Side-chain replacements in a minibinder against an Ignatzschineria HEPN domain-containing protein

Target, the HEPN domain-containing protein from Ignatzschineria: MAVKSIDFLNFAEDLFKSASREIEYRNVVSRSYYSSLHLINSFVLNAPKKQQNLINYLCDTKEHLNEKVDSKTLRSFGLRLEQQRRNRVKADYYLHRHLSSYEAKNALKEAKICRALLEKEEDKNI

Starting minibinder: MTKEEAAKEFNRLLRKLRRAIRKYNRNFNSDDGSKYRKSVSDALAEIYDFLSTLDYLDITDLYYSSVSDVLDEAVDDDQ

A model of the two together, with the target as the first chain:
């Protein structure tokens, strides 16, 4: 049995609804990020495998040849994903910092908006 | 912090982000492209750090929508 990118977001949302401890909010942030990462990775036709992570490909490529949408749109997704990654790094690695339920709520929103925008781009291709 | 003070600070940070994005898009072909990307990332991080301090105001949905609109403007140079 396999998972899809939406499964990470659904898990994060369900966890948030029951969450009361900081570790739970940290996991909401982390799973929200990975939902967006896997979603965007599956959408991008030329996702890097070895040399450059996805964010760098989206943000730093001058012209994204053979992609479904233009480079400005892909750079916007890259910038959004980079911010979500910053939040995840705090959640996963900065154990001494405080992470609030509102940070987790915001991370869920970022991931939901990112998904909605990508789905809108996919609808344009129908 | 009051809602009025929060709104003023948010709008200042949002203008900073908008300027950074415009420079990033306009200078993408320059030798200094990574400098402009970093400026956007830092401005965006500053906004989200600020928003995390406003949990008691129950206003983050509106501000979040505004940030998303500015990020969408990254597609258009002439906003």
């Amino acid at each position: 049995m396999a998972v899809k990118s939406i499964d990470f977001l659904n898990f994060a949302e369900d966890l948030f609804k029951s969450a009361s401890r900081e570790i739970e909010y940290r996991n909401v942030v982390s799973r929200s990020y990975y939902s967006s990462l896997h979603l965007i990775n599956s959408f991008v036709l030329n996702a890097p495998k070895k040399q450059q992570n996805l964010i760098n490909y989206l943000c730093d490529t001058k012209e994204h040849l053979n992609e479904k949408v233009d480079s400005k749109t892909l750079r916007s997704f890259g910038l959004r994903l980079e911010q979500q990654r910053r939040n995840r790094v705090k959640a996963d690695y900065y154990l001494h910092r405080h992470l609030s339920s509102y940070e987790a709520k915001n991370a869920l929103k970022e991931a939901k908006i990112c998904r909605a925008l990508l789905e809108k781009e996919e609808d344009k291709n129908i | 912090m009051t809602k009025e003070e929060a709104a003023k600070e948010f709008n200042r940070l949002l203008r900073k982000l908008r300027r950074a994005i415009r420079k990033y898009n306009r200078n993408f072909n320059s030798d200094d492209g990574s400098k402009y990307r970093k400026s956007v990332s830092d401005a965006l991080a500053e906004i989200y750090d600020f928003l995390s301090t406003l949990d008691y105001l129950d206003i983050t949905d509106l501000y979040y929508s505004s940030v998303s609109d500015v990020l969408d403007e990254a597609v258009d140079d002439d906003q």

All structures and outcomes below are computed predictions, plausible but untested by experiment.

1. The first variant makes D55->E + Y64->K in the starting binder, the initial parent sequence. Loop residue D55 rests against target Y102, and Y64 in helix 3 against target E110. In our computational screen, the pair is predicted to leave binding about unchanged. E55 hydrogen-bonds to target H98, while K64 has no lasting partner, so a gain may offset a loss. The parent sequence is retained.

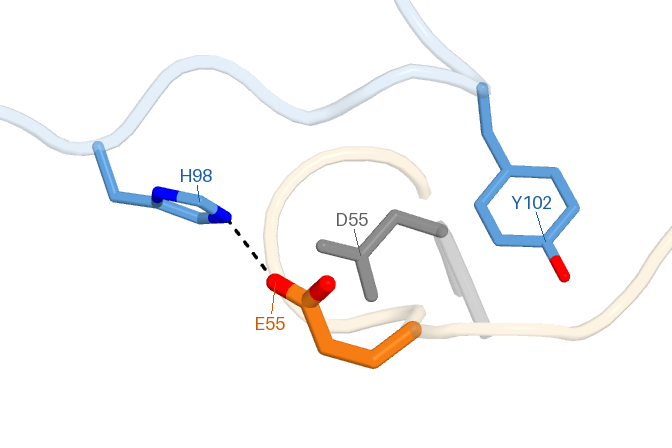
D55->E near target H98 and Y102, with the old binder overlaid on the new pose (old side chain gray, new orange, target residues blue). Only one of the repeated predictions is pictured each time, with dashes for its possible hydrogen bonds; some don't hold up in repeat predictions, and the text doesn't count them.

2. In F28->T + L71->Q, the original loop phenylalanine touches target C59, D60, T61, K62 and R75, and L71 in helix 3 lies along target R80. Our expectation is that this variant weakens binding. It cannot be placed reliably on the target, so its contacts are unknown. Exchanging two hydrophobic side chains for polar ones may cost buried surface. Neither replacement is kept.

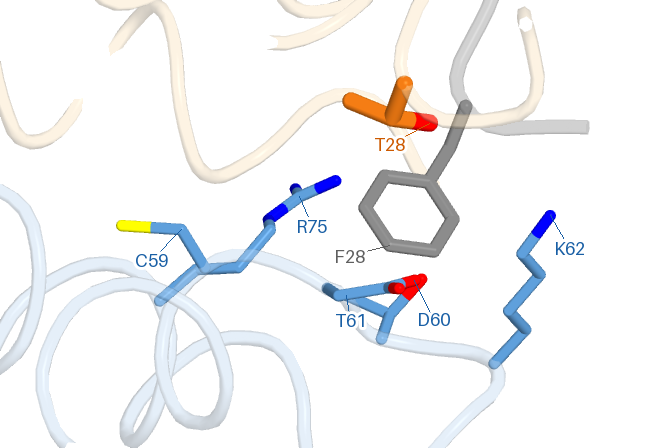
F28->T beside target C59, D60, T61, K62 and R75.

3. F28->P + D42->N alters the same phenylalanine, beside target C59 to K62 and R75, and a helix 2 aspartate with no persistent target contact. The computed verdict is strongly stabilizing for binding, and this becomes the parent sequence. P28 touches target T61 and hydrogen-bonds to it through the backbone. Binder Y48 trades target E110 for a hydrogen bond to N106, binder D61 and Y64 reach target Y102, and binder R37 loses its salt bridge to target D60. Proline may stiffen the loop favorably, although its effect cannot be separated from the charge removed at position 42.

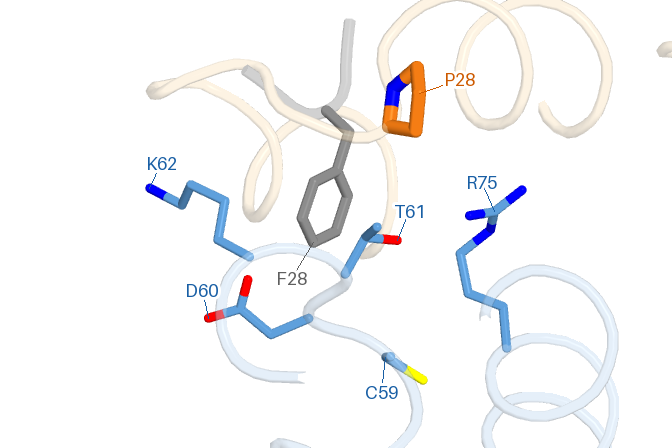
F28->P beside target C59, D60, T61, K62 and R75.

4. R37->H + L71->P involves helices 2 and 3. Binder R37 hydrogen-bonds to target N56, touches C59 and forms a salt bridge with E82, while binder L71 meets target R80. The screen predicts much weaker binding, and the parent sequence stands. No dependable complex emerges. Histidine probably lacks the reach and charge to replace arginine, and proline may also disrupt helix 3.

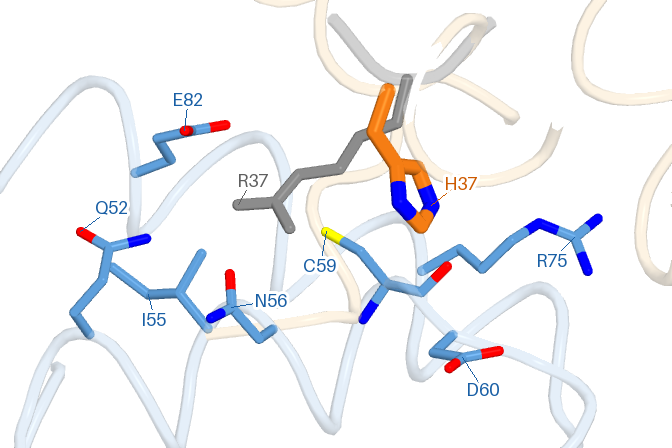
R37->H overlaid on the parent's pose, with target residues including N56, C59, D60 and E82.

5. R37->Q + V75->Y changes the arginine that links target N56, C59 and E82, along with a helix 3 valine that touches target S76. We expect this variant to weaken binding greatly, and it is set aside. Its position on the target is unresolved. Loss of the salt bridge would fit both replacements of R37, but neither is tested alone, and the bulky tyrosine may contribute here.

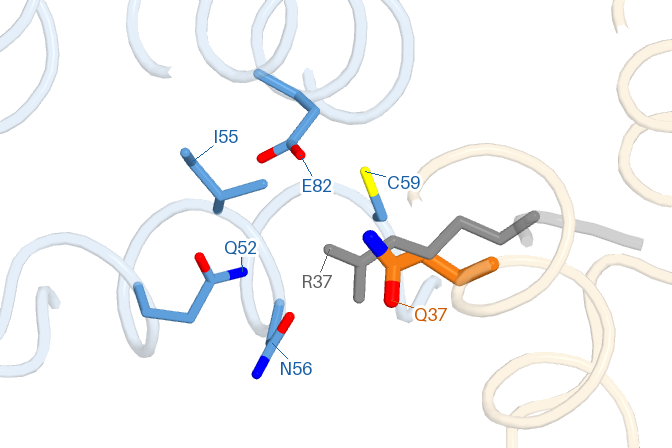
R37->Q among target Q52, I55, N56, C59 and E82.

6. G33->E + A45->K lies within helix 2, where G33 has no regular partner and A45 touches target R86. The modelled verdict is stabilizing for binding, and both replacements enter the parent sequence. E33 hydrogen-bonds to the backbone and side chain of target T61, despite the nearby negative charge of target D60. K45 still touches target R86, binder N29 reaches target T61, and binder D78 gains a salt bridge to target K72. The new bonds plausibly outweigh the repulsion, and replacing glycine may steady the helix.

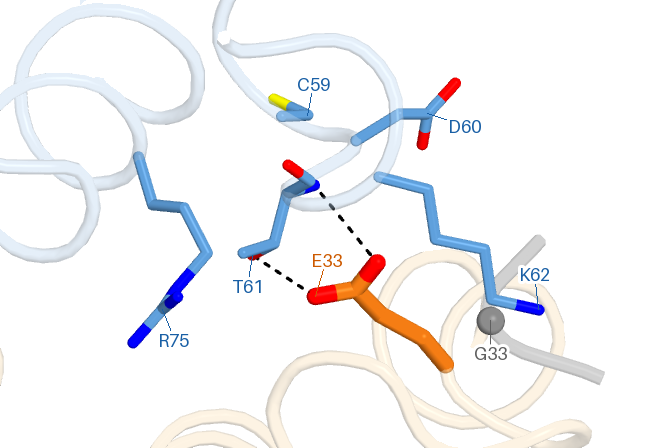
G33->E near target C59, D60, T61, K62 and R75.

7. L44->Q + L71->I replaces the helix 2 leucine against target Q83 and the helix 3 leucine against target R80. In the screen, predicted binding is essentially unchanged, and the parent sequence stays. Both new residues keep the same partners. Those partners have polar tips on aliphatic stems, which may explain why glutamine and isoleucine can each lie alongside one.

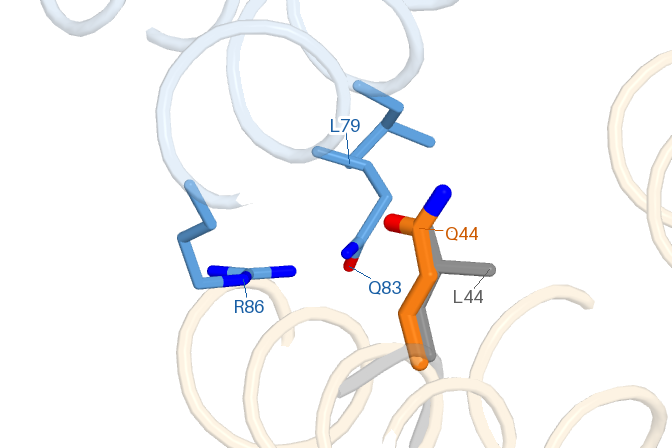
L44->Q beside target L79, Q83 and R86.

8. In S41->Q + D55->H, the helix 2 serine hydrogen-bonds to target E82 and R86, and the loop aspartate now bonds to target H98. We expect weaker binding, so the variant is dropped. Q41 retains both partners and H55 leans on target H98, but binder D76 loses a salt bridge to target K120. Losing the hydrogen bond at position 55, or accommodating a longer residue at 41, may be responsible.

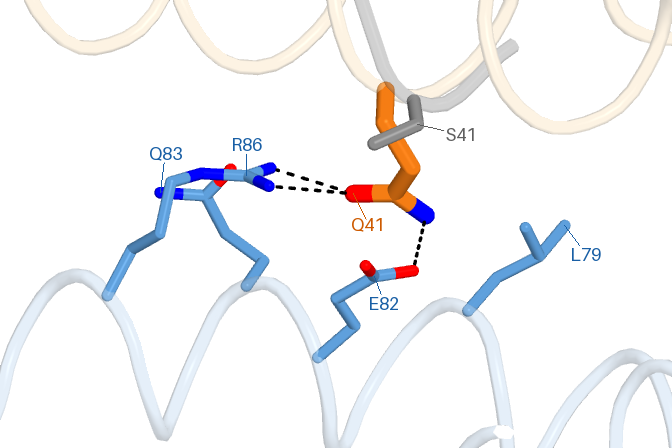
S41->Q among target L79, E82, Q83 and R86.

9. N29->I + D55->V changes two loop residues: N29 touches target T61, and D55 hydrogen-bonds to target H98. The predicted verdict is destabilizing for binding, and the parent sequence is kept. I29 only grazes target T61, and V55 sits against target S100. Binder N25 gains a hydrogen bond to target R75, but binder S68 loses one to target E110. Branched hydrophobic residues may suit these polar surroundings poorly.

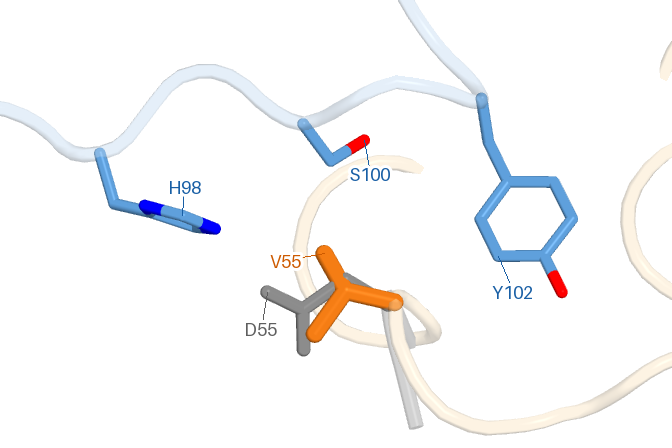
D55->V near target H98, S100 and Y102.

10. In Y48->Q + D72->L, the helix 2 tyrosine lies against target Q83 and N87 and hydrogen-bonds to N106. The helix 3 aspartate forms a salt bridge with target R80. Our screen predicts a large loss of binding, and neither replacement is adopted. Q48 bonds to target R86 and N87, L72 touches target L117, and binder L44 parts from target Q83. Glutamine probably cannot match the ring's broad surface and reach, although the lost salt bridge may also matter.

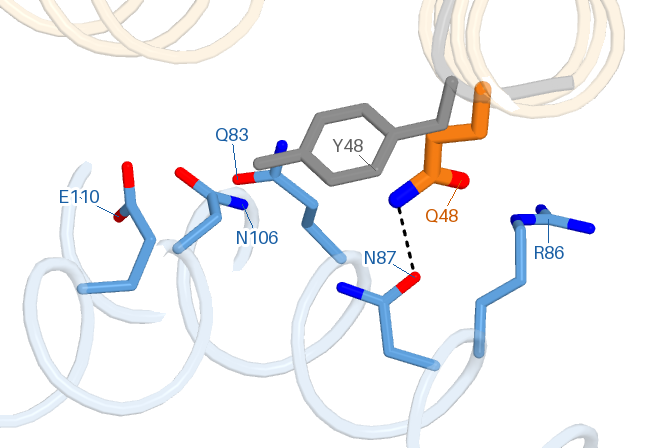
Y48->Q among target Q83, R86, N87, N106 and E110.

11. V75->I + D76->I sits at the end of helix 3, where the V75 backbone hydrogen-bonds to target K72 and D76 pairs with target K120. We expect binding to stay about the same, and the parent sequence is unchanged. I75 contacts target S76 and L117, whereas I76 finds no consistent partner. Added nonpolar contact may compensate for the lost polar interactions.

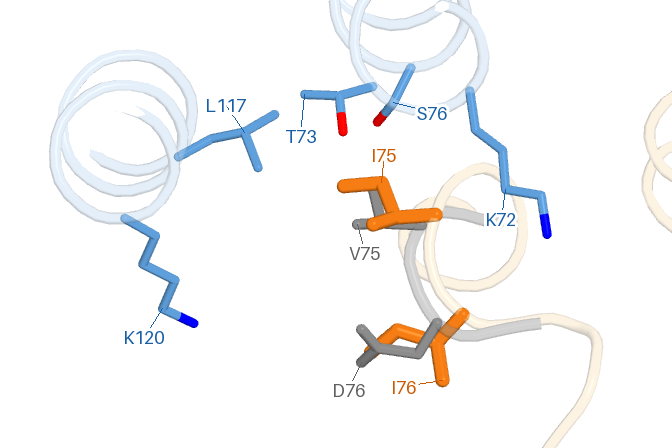
V75->I + D76->I near target K72, T73, S76, L117 and K120.

12. In L44->P + A74->S, the leucine touches target Q83, and the helix 3 alanine makes a backbone hydrogen bond to target K72. The computed verdict is strongly destabilizing for binding, and the variant is discarded. No trustworthy bound arrangement is found. Because position 44 accepts glutamine in variant 7, distortion of helix 2 by proline seems likelier than a strict need for leucine, though S74 is not excluded as a cause.

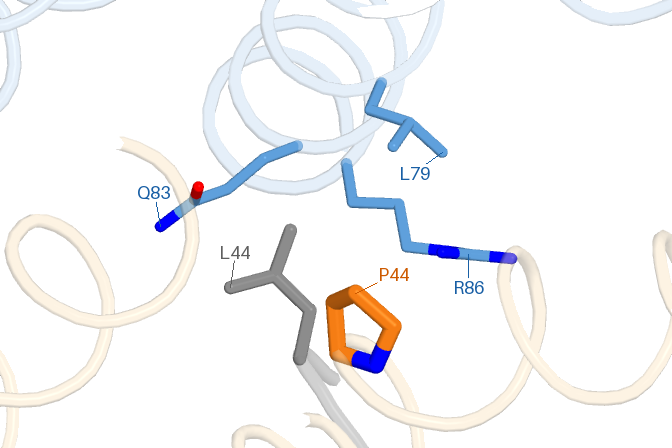
L44->P beside target L79, Q83 and R86.

13. Y64->D + S68->T alters successive turns of helix 3. Y64 rests on target Y102 and N106, and binder S68 hydrogen-bonds to target R80 and E110. The screen predicts far weaker binding, so the parent sequence remains. The complex is too uncertain to assign contacts. Aspartate removes aromatic surface and may repel target E103 or E110, while threonine's extra methyl group could crowd the serine site.

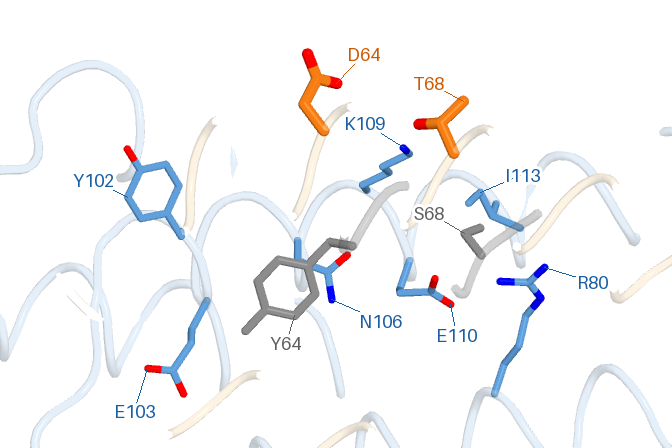
Y64->D + S68->T overlaid on the parent's pose, with target residues including R80, Y102, N106 and E110.

14. N29->G + D72->A removes a loop side chain touching target T61 and the helix 3 carboxylate paired with target R80. We expect stronger binding, and this variant becomes the parent sequence. G29 only brushes target T61 and K62, A72 scarcely meets target R80, and binder D78 no longer rests against target K72. These contacts do not explain the gain. Glycine may ease the loop's turn, and alanine may favor the helix.

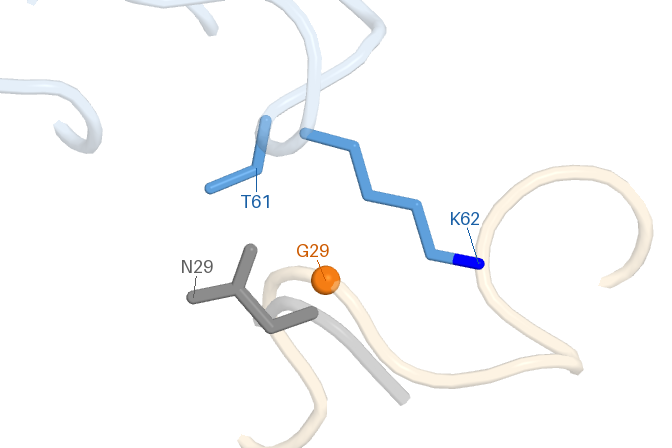
N29->G beside target T61 and K62.

15. L57->P + D76->I changes two loops. The L57 backbone hydrogen-bonds to target Y102, and binder D76 now has only marginal contact with target K120. The modelled verdict is roughly neutral for binding, and the parent sequence is retained. P57 lies against target Y102, and I76 skims target K72. Binder D61 and Y64 lose target Y102, and binder D55 loses its bond to target H98, so the proline contact may merely substitute for others.

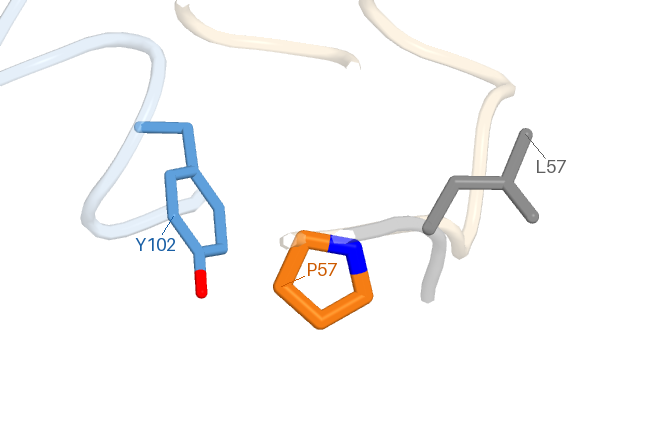
L57->P beside target Y102.

16. Y48->R + A74->I replaces the tyrosine spanning target Q83, N87 and N106, and an alanine now only glancing target K72. Our screen predicts greatly weakened binding, and the variant is not carried forward. Its placement on the target is uncertain. Arginine may be repelled by target R80 and R86. Loss of the aromatic ring would fit both replacements of Y48, although each comes with a second change.

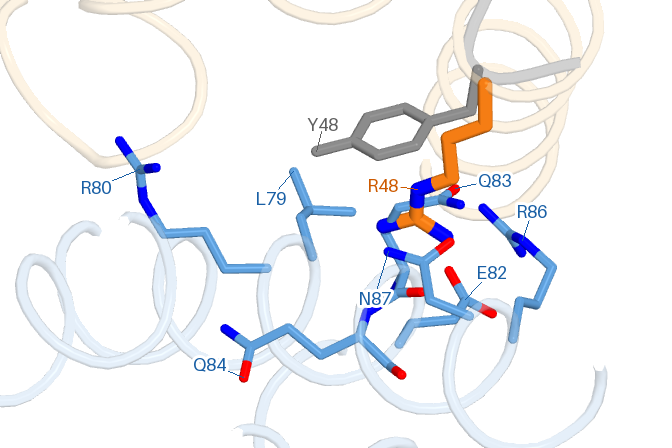
Y48->R overlaid on the parent's pose, with target residues including R80, Q83, R86 and N87.

The best design overall is variant 14, which carries F28->P + N29->G + G33->E + D42->N + A45->K + D72->A. It is predicted to bind far better than the starting design, with a confidently modelled interface.

Final sequence: MTKEEAAKEFNRLLRKLRRAIRKYNRNPGSDDESKYRKSVSNALKEIYDFLSTLDYLDITDLYYSSVSDVLAEAVDDDQ

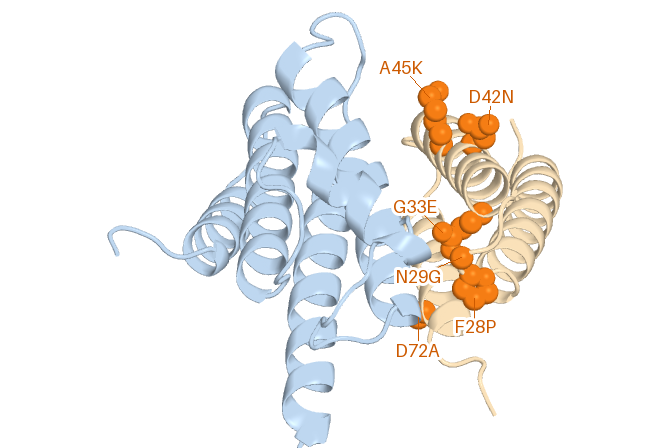
The final complex, with the target pale blue, the binder pale orange and side chains that differ from the start as orange spheres.

The predictions favor a binder whose helices 2 and 3 meet this largely polar target with hydrogen bonds and aromatic surface. In helix 2, they favor a long cation at 37 for target N56 and E82, a small hydroxyl residue at 41 for target E82 and R86, and tyrosine at 48 for target Q83, N87 and N106. In helix 3, they favor tyrosine at 64 for target Y102 and N106, serine at 68 for target R80 and E110, and leucine or isoleucine at 71 along target R80. Binder Y24, which contacts target C59, R75 and L79, is never varied.

Around target T61, the favored binder has proline at 28, glycine at 29 and glutamate at 33. Binder positions 44, 75 and 76 appear more permissive, and the salt bridge from 72 seems dispensable. The predictions argue against proline at helical positions 44 and 71, shorter neutral residues at 37, loss of the ring at 48, an acid at 64, and branched hydrophobic residues at 29 and 55. Because every variant pairs two replacements, each single-position preference remains an inference.